Designing an antibody against a bacterial YkoF domain

A protein surface that mixes charges with exposed hydrophobic side chains poses an awkward chemical problem. Polar groups that lose their water on binding need new partners, while nonpolar patches need a cover of the right shape. The site here, spread over helices, loops and strands of a bacterial protein with a putative thiamin/hydroxymethyl pyrimidine-binding YkoF domain, asked both things of an antibody Fv. All structures and binding outcomes below were computed, and none came from an experiment.

The target sequence: MLITAQFSIYPLKVENYGDYVYDTVRIVKSFGLDVTVGPTSSVTYGDSELIFKAFNEVMRQFEGKVHFVFVITLSNACPKP

The starting antibody: VH: EVQLVESGGGLVQPKGSLKLSCAASGFTFSTFSMNWVRQAPGKGLEWVARIRSKVFSSVTYYADSVKDRFTISRDDSQSMLYLQMNNLKTEDTAMYYCVRSLFNYWGQGTSVTVSS VL: DIQMTQSPASLSASVGETVTITCRASGNIRGDLAWFQQKQGKSPQLLVYNADTLADGVPSRFSGSGSGTQYSLKINSLQPEDFGSYYCQHTLYEPYTFGGGTKLEIK

Structure prediction before any mutation:
Amino acid sequence: MLITAQFSIYPLKVENYGDYVYDTVRIVKSFGLDVTVGPTSSVTYGDSELIFKAFNEVMRQFEGKVHFVFVITLSNACPKP
Amino acid sequence: EVQLVESGGGLVQPKGSLKLSCAASGFTFSTFSMNWVRQAPGKGLEWVARIRSKVFSSVTYYADSVKDRFTISRDDSQSMLYLQMNNLKTEDTAMYYCVRSLFNYWGQGTSVTVSS
Amino acid sequence: DIQMTQSPASLSASVGETVTITCRASGNIRGDLAWFQQKQGKSPQLLVYNADTLADGVPSRFSGSGSGTQYSLKINSLQPEDFGSYYCQHTLYEPYTFGGGTKLEIK
Repeated sequence: MLITAQFSIYPLKVENYGDYVYDTVRIVKSFGLDVTVGPTSSVTYGDSELIFKAFNEVMRQFEGKVHFVFVITLSNACPKP
Repeated sequence: EVQLVESGGGLVQPKGSLKLSCAASGFTFSTFSMNWVRQAPGKGLEWVARIRSKVFSSVTYYADSVKDRFTISRDDSQSMLYLQMNNLKTEDTAMYYCVRSLFNYWGQGTSVTVSS
Repeated sequence: DIQMTQSPASLSASVGETVTITCRASGNIRGDLAWFQQKQGKSPQLLVYNADTLADGVPSRFSGSGSGTQYSLKINSLQPEDFGSYYCQHTLYEPYTFGGGTKLEIK
């Protein structure tokens, strides 16, 4: 199904926080998903199966490297311009 | 299977116009950013333009070399990408590729020749 | 705008050799780098994305590496099908510029 996902990642106990935030966006984009980066979170839109695959890959790449909080808000409301 | 099929290329005189089309299938076209990339004969690849999905207001971006002469557009109901090319120059002679972000799917290209 | 400088412009090698192609960005592209192969008369094909991740179906003799402004594509044990042109591209922000290309020819 088509969804909008707002997401942000909060790496814990690291000094290079921004690198993990950037890497999260880069990984989601690599699935072909379009992403808008905001000041506190990012937004993507697409098929829910593809979006969940992208989020799972983010978690997989950070597993064993950093503890994190990954905040995800999903909506099935049809986006308007 | 993702497919991108370009059409509309041909021979055109300088200062002329041409509209390229790309038919997309095998994916949800409306949710993907789309690009045009060109390659002059015997030369490298040049990114030309991008259009974002409708949820991001279909924002467009252009290479400086084509800005104000080329217009990228999309029709999500028909899964079509377009490139309107106006005021064509001989340096616009190239193979034009339709490309899905992030550049993992390319069409076969359509050839544009701008010659007197 | 970020410019991509690719070297060498051309390279001759024999089957079984190992070659490396390099790409330098004029600014930090944070690993938003892809490598493409283009065989004569064909569309480009994605080999590597995110600097070091192989695209589906790409043989393991290809590998990408690098960070910041410097990136490399390595091809181990060249095969006859590997000859053609190679391009790097960044996708950090528009324009999504390509390197000038490397023509890999059989010696």

Residues are numbered sequentially along each chain, not by an antibody numbering scheme. Antibody residues are marked heavy-chain or light-chain. In the starting model, the heavy chain met the target's loop around D34 and the strand around Y45, while the light chain lay along the helix carrying Y22, R26 and S30. Each trial made one edit to the best design so far, called the reference.

Trial 1. Taken alone, the heavy-chain R52T variant was predicted to bind far less tightly than the reference. The arginine, in CDR-H2, had formed a salt bridge with target D34 and hydrogen bonds to T36 and the backbone of V35. Threonine has neither the charge nor the reach to do all that, and the variant could not be placed reliably on the target. The edit was dropped.

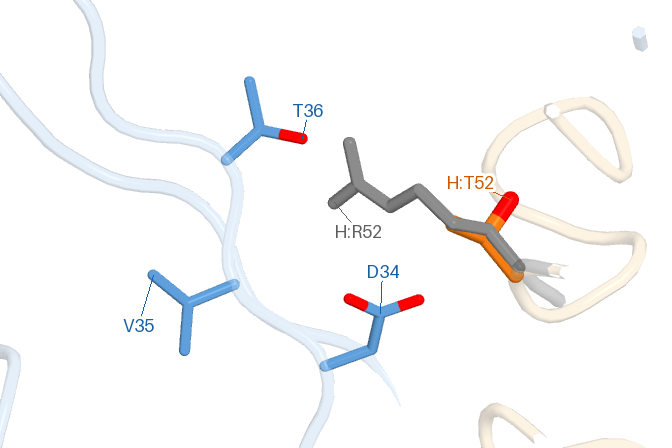
Heavy-chain R52T laid onto the earlier design's pose near target D34, V35 and T36, with the old side chain gray, the new one orange and the target's residues blue. Only one of the repeated predictions is pictured each time, with dashes for its possible hydrogen bonds; a bond that most other predictions lack is treated as absent in the text.

Trial 2. Carrying heavy-chain S101Q, the antibody was severely impaired in predicted binding. The serine, in CDR-H3, had only grazed target G32, and with glutamine no dependable complex emerged. A glycine lets a partner come very close to the backbone, so there may have been no room for a longer side chain. The serine stayed.

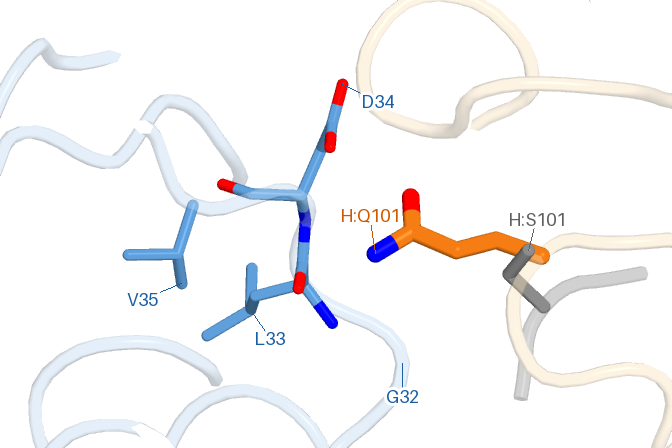
Heavy-chain S101Q beside target G32, L33, D34 and V35.

Trial 3. Heavy-chain R52M versus the reference: the variant was computed to bind much more weakly. Methionine keeps much of arginine's length, but cannot supply the salt bridge to target D34 or donate hydrogen bonds to V35 and T36. Its binding pose was uncertain, and it was set aside. Together with the threonine result, this suggested that the position depended on arginine's charged, hydrogen-bonding tip.

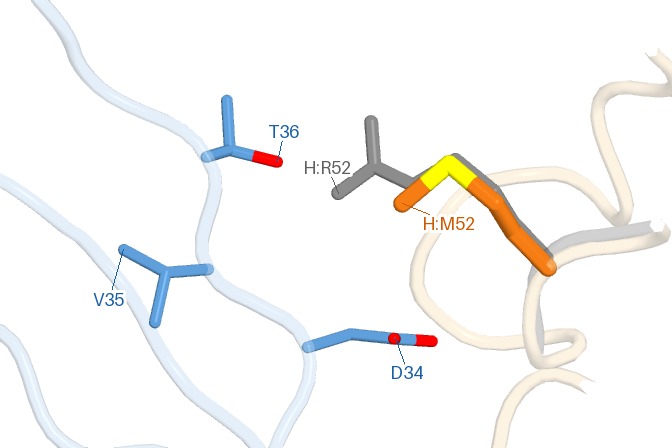
Heavy-chain R52M with target D34, V35 and T36.

Trial 4. On its own, heavy-chain V55T was expected to bind less tightly than the reference. This CDR-H2 valine had rested against target Y45. Threonine is nearly the same shape, but trades a methyl group for a hydroxyl, which may be costly to bury against an aromatic ring. The variant gave no trustworthy pose in which to check that idea, and valine was retained.

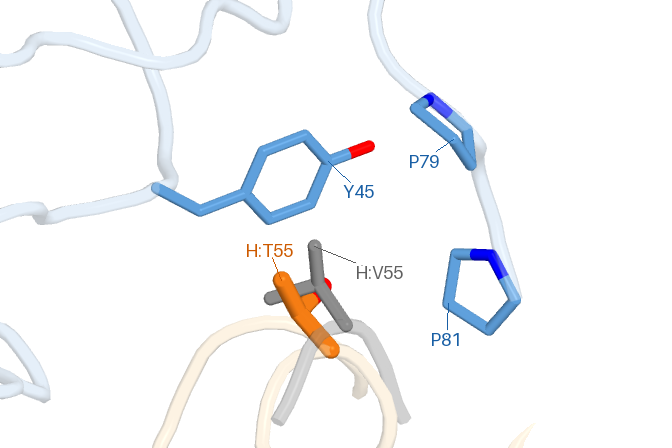
Heavy-chain V55T near target Y45, P79 and P81.

Trial 5. With heavy-chain L102Y, the antibody was about unchanged in predicted binding. The CDR-H3 leucine had leaned on target K29, and tyrosine reached both K29 and G32. Elsewhere, heavy-chain S101 settled against G32, and target K29 gained a salt bridge with light-chain D32 and a hydrogen bond with the backbone of light-chain T91. The contacts do not explain why these additions brought no clear benefit. The reference stood.

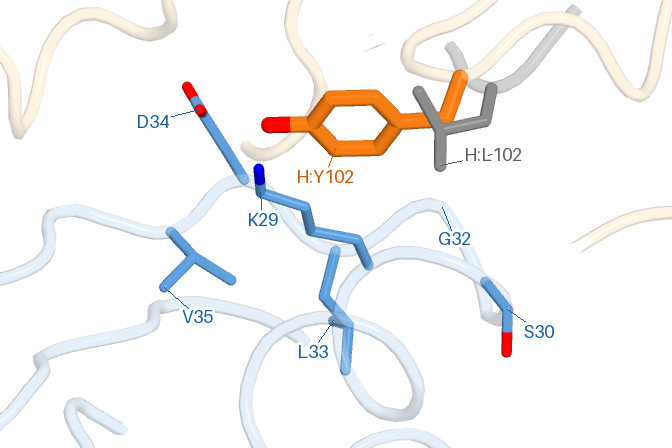
Heavy-chain L102Y alongside target K29, S30 and the stretch from G32 to V35.

Trial 6. Set against the reference, heavy-chain S53T was predicted to bind more tightly. The CDR-H2 serine had hardly met target D34, whereas threonine nestled against it and hydrogen-bonded to it through both backbone and side chain. Threonine keeps the hydroxyl and adds a branching methyl, which may have held it in a useful orientation. Across the interface, light-chain D32 gained a salt bridge with target R26 and lost its packing against Y22. This variant became the reference.

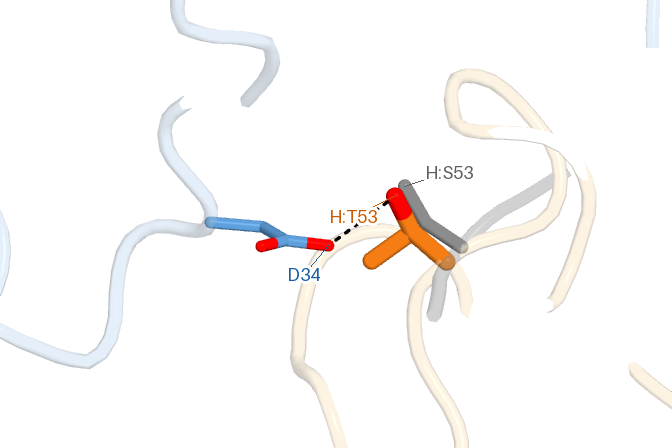
Heavy-chain S53T next to target D34.

Trial 7. Taken alone, heavy-chain T31R was modelled as binding far less tightly than the reference. The CDR-H1 threonine had sat against the target strand at Y45 and G46. A long, charged arginine probably fitted poorly where a compact residue had lain so near the backbone, though the variant's placement was too uncertain to show a clash. It was discarded.

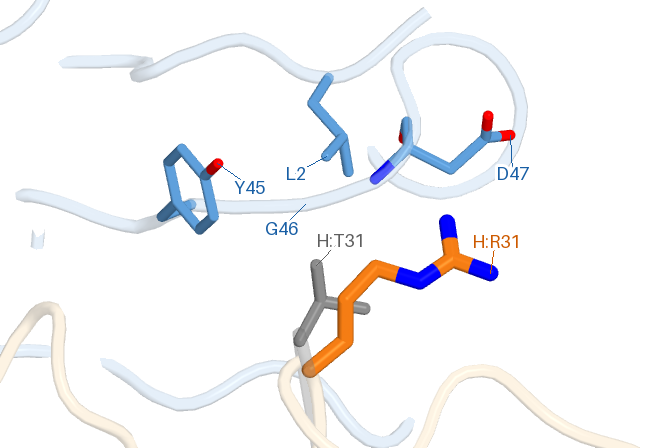
Heavy-chain T31R near target L2, Y45, G46 and D47.

Trial 8. Carrying heavy-chain F32I, the antibody suffered a large loss in predicted binding. The phenylalanine, also in CDR-H1, had covered target G32 and L50, and the isoleucine variant yielded no convincing complex. Both residues are hydrophobic, so shape was the likelier issue: a flat ring can lie over a glycine in a way that a shorter, branched side chain cannot. Phenylalanine stayed.

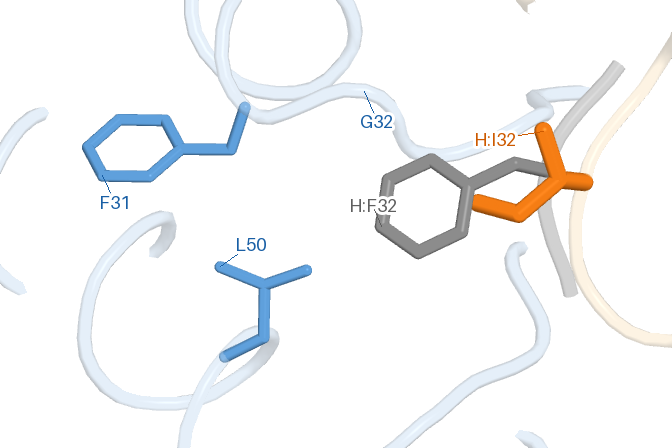
Heavy-chain F32I with target F31, G32 and L50.

Trial 9. Light-chain R30D versus the reference: the variant was predicted to be a much weaker binder. The CDR-L1 arginine had lain along target Y22, and no reliable pose was found for its replacement. Aspartate lacks the long side chain that can cover a ring, and it would also bring negative charge toward the helix bearing target D19. Either could have contributed, and the edit was dropped.

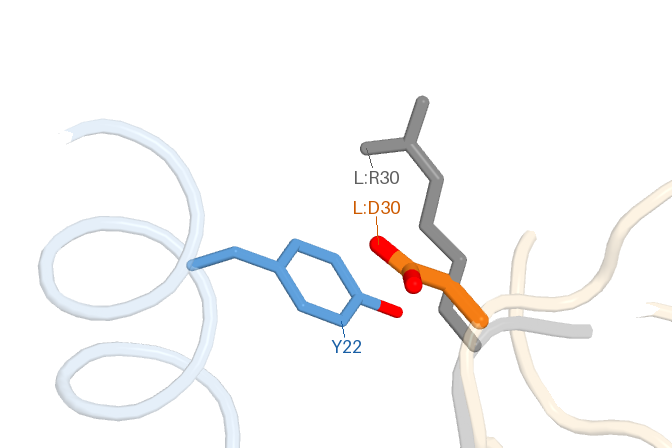
Light-chain R30D beside target Y22.

Trial 10. By itself, light-chain D32W was expected to bind less tightly than the reference. The CDR-L1 aspartate had hydrogen-bonded to target Y22 and formed a salt bridge with R26. Tryptophan spread across V25, R26 and K29 but made neither polar interaction. Broader coverage apparently did not make up for losing an acid beside this positively charged stretch of helix, so the aspartate was kept.

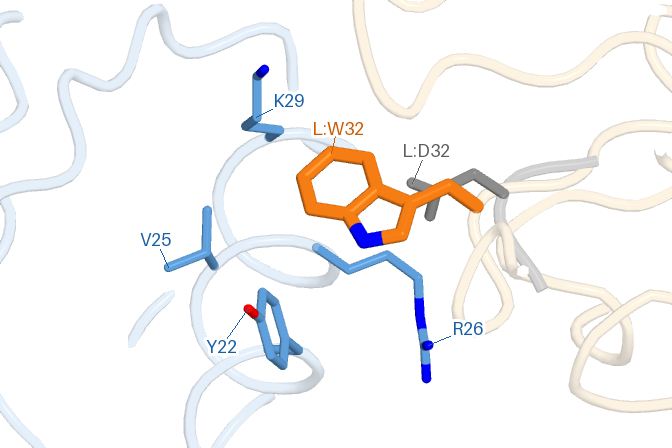
Light-chain D32W against target Y22, V25, R26 and K29.

Trial 11. With light-chain G31K, the antibody was improved in predicted binding. The lysine only brushed target R26, as the glycine had, and the differences appeared around it. The backbone of light-chain R30 gained a hydrogen bond to R26, and light-chain N50 gained hydrogen bonds to R26 and S30, while light-chain D32 lost its salt bridge with R26. Replacing a flexible glycine may have steadied CDR-L1, although the contacts gave no sign that lysine in particular was needed. The edit joined heavy-chain S53T in the new reference.

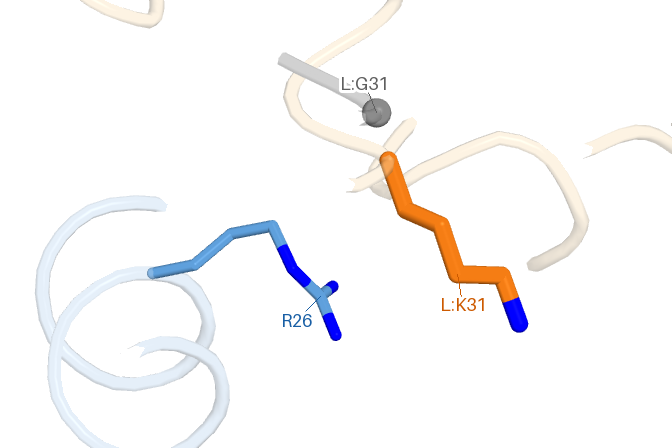
Light-chain G31K near target R26.

Trial 12. Comparing light-chain L92Y with the reference, the two were computed to bind about equally well. In this reference the CDR-L3 leucine had no consistent contact with the target, while tyrosine came to rest against Y22. The added aromatic contact brought no evident gain, and the edit was not carried forward.

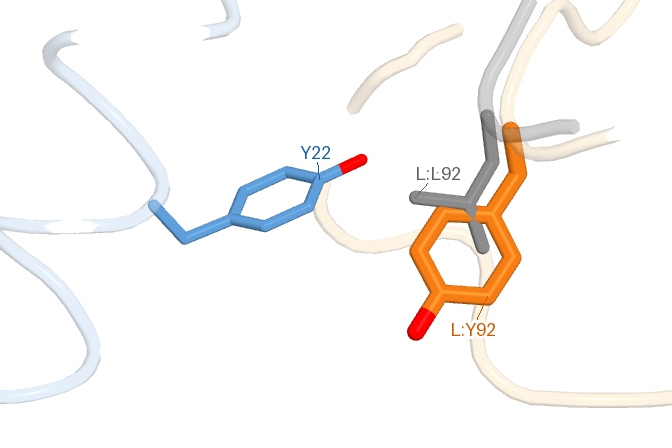
Light-chain L92Y with target Y22.

Trial 13. Taken alone, heavy-chain K54V was predicted to bind about as tightly as the reference. Lysine and valine both touched target P81 from this CDR-H2 position. The contact probably needed only some hydrocarbon, which either could supply, and the lysine's charge seemed to matter little. The reference was left as it was.

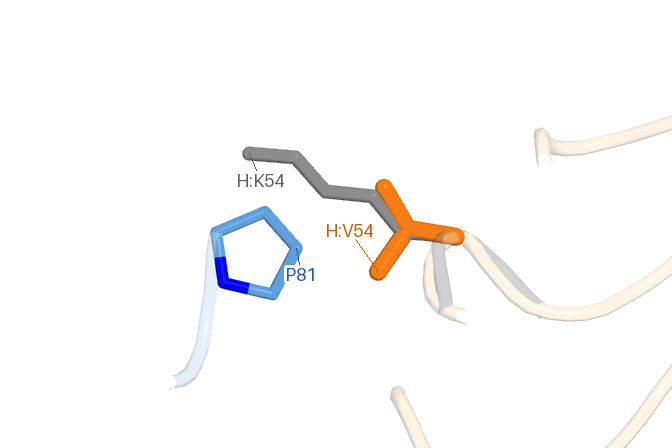
Heavy-chain K54V next to target P81.

Trial 14. Carrying heavy-chain L102A, the antibody gained in predicted binding. Leucine had contacted target K29 and S30, and alanine kept only S30. Next door, however, heavy-chain S101 now pressed against target G32 and hydrogen-bonded to its backbone. The smaller side chain may have let CDR-H3 sit more favorably. Bulk was not simply harmful, since tyrosine had been tolerated here in an earlier reference and had also drawn S101 toward G32, though without gaining that hydrogen bond. The alanine variant became the reference.

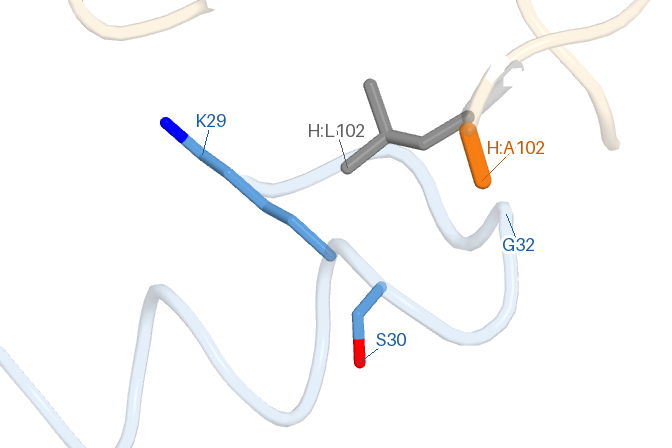
Heavy-chain L102A near target K29, S30 and G32.

Trial 15. Light-chain L92Y again, now versus the updated reference: predicted binding was about the same. This time leucine already lay against target Y22, and tyrosine took over the contact. Light-chain K31 also gained packing with target R26, and light-chain D32 with Y22, without a clear benefit. With no preference apparent in either background, leucine remained.

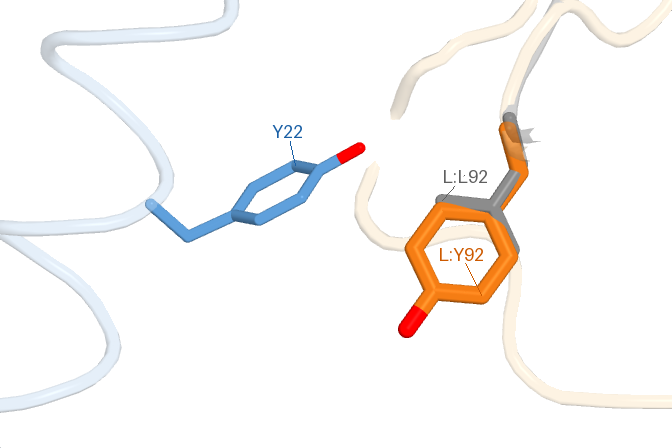
Light-chain L92Y, in the later background, beside target Y22.

Trial 16. On its own, light-chain T53S was expected to bind about as tightly as the reference. The CDR-L2 threonine had made no lasting contact with the target, and serine only skimmed Q61. Removing a methyl at the margin of the interface probably changed little, and the edit was not adopted.

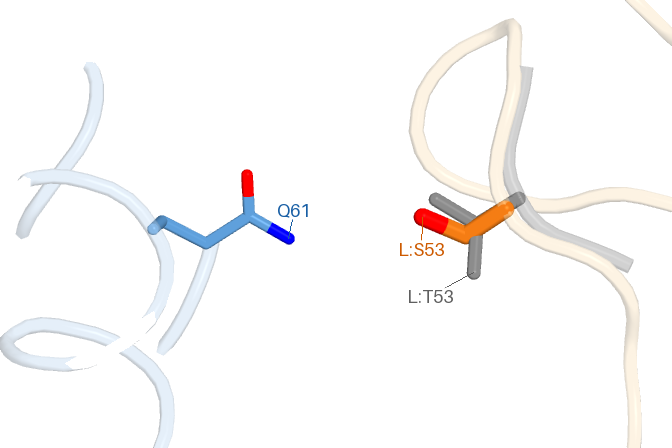
Light-chain T53S near target Q61.

Trial 17. With heavy-chain F56E, the antibody was heavily impaired in predicted binding. The CDR-H2 phenylalanine had spanned target D34, V35, T36 and V43. Glutamate hydrogen-bonded to T36, but gave up V35 and V43 and put its negative charge close to D34. Heavy-chain S33 gained a hydrogen bond to D34, while heavy-chain R52 lost its packing there. Charge repulsion and the loss of hydrophobic cover likely outweighed the new bonds, and the edit was dropped.

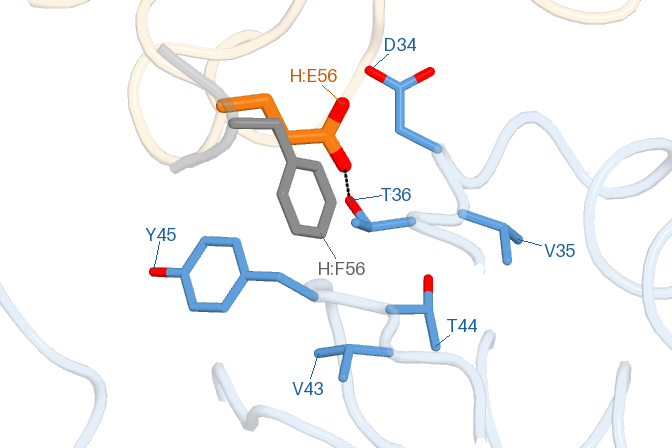
Heavy-chain F56E with target D34, V35, T36, V43, T44 and Y45.

The best design overall was the one from trial 14, combining heavy-chain S53T/L102A with light-chain G31K. It was predicted to bind far better than the starting antibody, and its interface was modelled with confidence.

The final antibody: VH: EVQLVESGGGLVQPKGSLKLSCAASGFTFSTFSMNWVRQAPGKGLEWVARIRTKVFSSVTYYADSVKDRFTISRDDSQSMLYLQMNNLKTEDTAMYYCVRSAFNYWGQGTSVTVSS VL: DIQMTQSPASLSASVGETVTITCRASGNIRKDLAWFQQKQGKSPQLLVYNADTLADGVPSRFSGSGSGTQYSLKINSLQPEDFGSYYCQHTLYEPYTFGGGTKLEIK

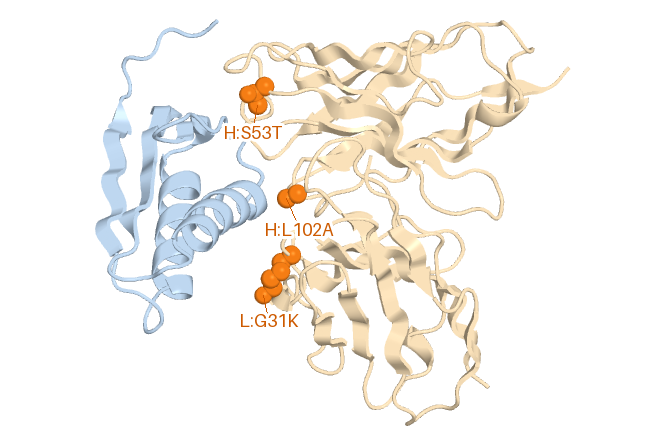
The whole final complex, with the target pale blue, the antibody pale orange and the side chains that differ from the start as orange spheres.

The predictions favored a binder built around target D34. In the final model, heavy-chain R50 and R52 formed salt bridges with it, R52 also bonded to V35 and T36, and heavy-chain T53 added a short hydrogen-bonding side chain. Around that polar center, they favored aromatic rings at heavy-chain F32 and F56, with compact residues against target Y45: threonine at heavy-chain 31 and nonpolar valine at 55. Near target S30 and G32, small heavy-chain S101 and A102 were the preferred pair.

Along the helix, the predictions favored light-chain R30, which ended up covering target Y22 and pairing with D19, and light-chain D32 as a polar partner for Y22 beside R26. Lysine was preferred to glycine at light-chain 31, and light-chain N50 hydrogen-bonded to target R26 and S30. Heavy-chain 54 and light-chain 53 and 92 tolerated the alternatives tried. The changes to avoid, by these predictions, were removing the heavy-chain R52 charge, putting an acid at heavy-chain 56 or light-chain 30, lengthening heavy-chain 31 or 101, making heavy-chain 55 polar, losing the ring at heavy-chain 32, and trading the light-chain D32 acid for hydrophobic bulk.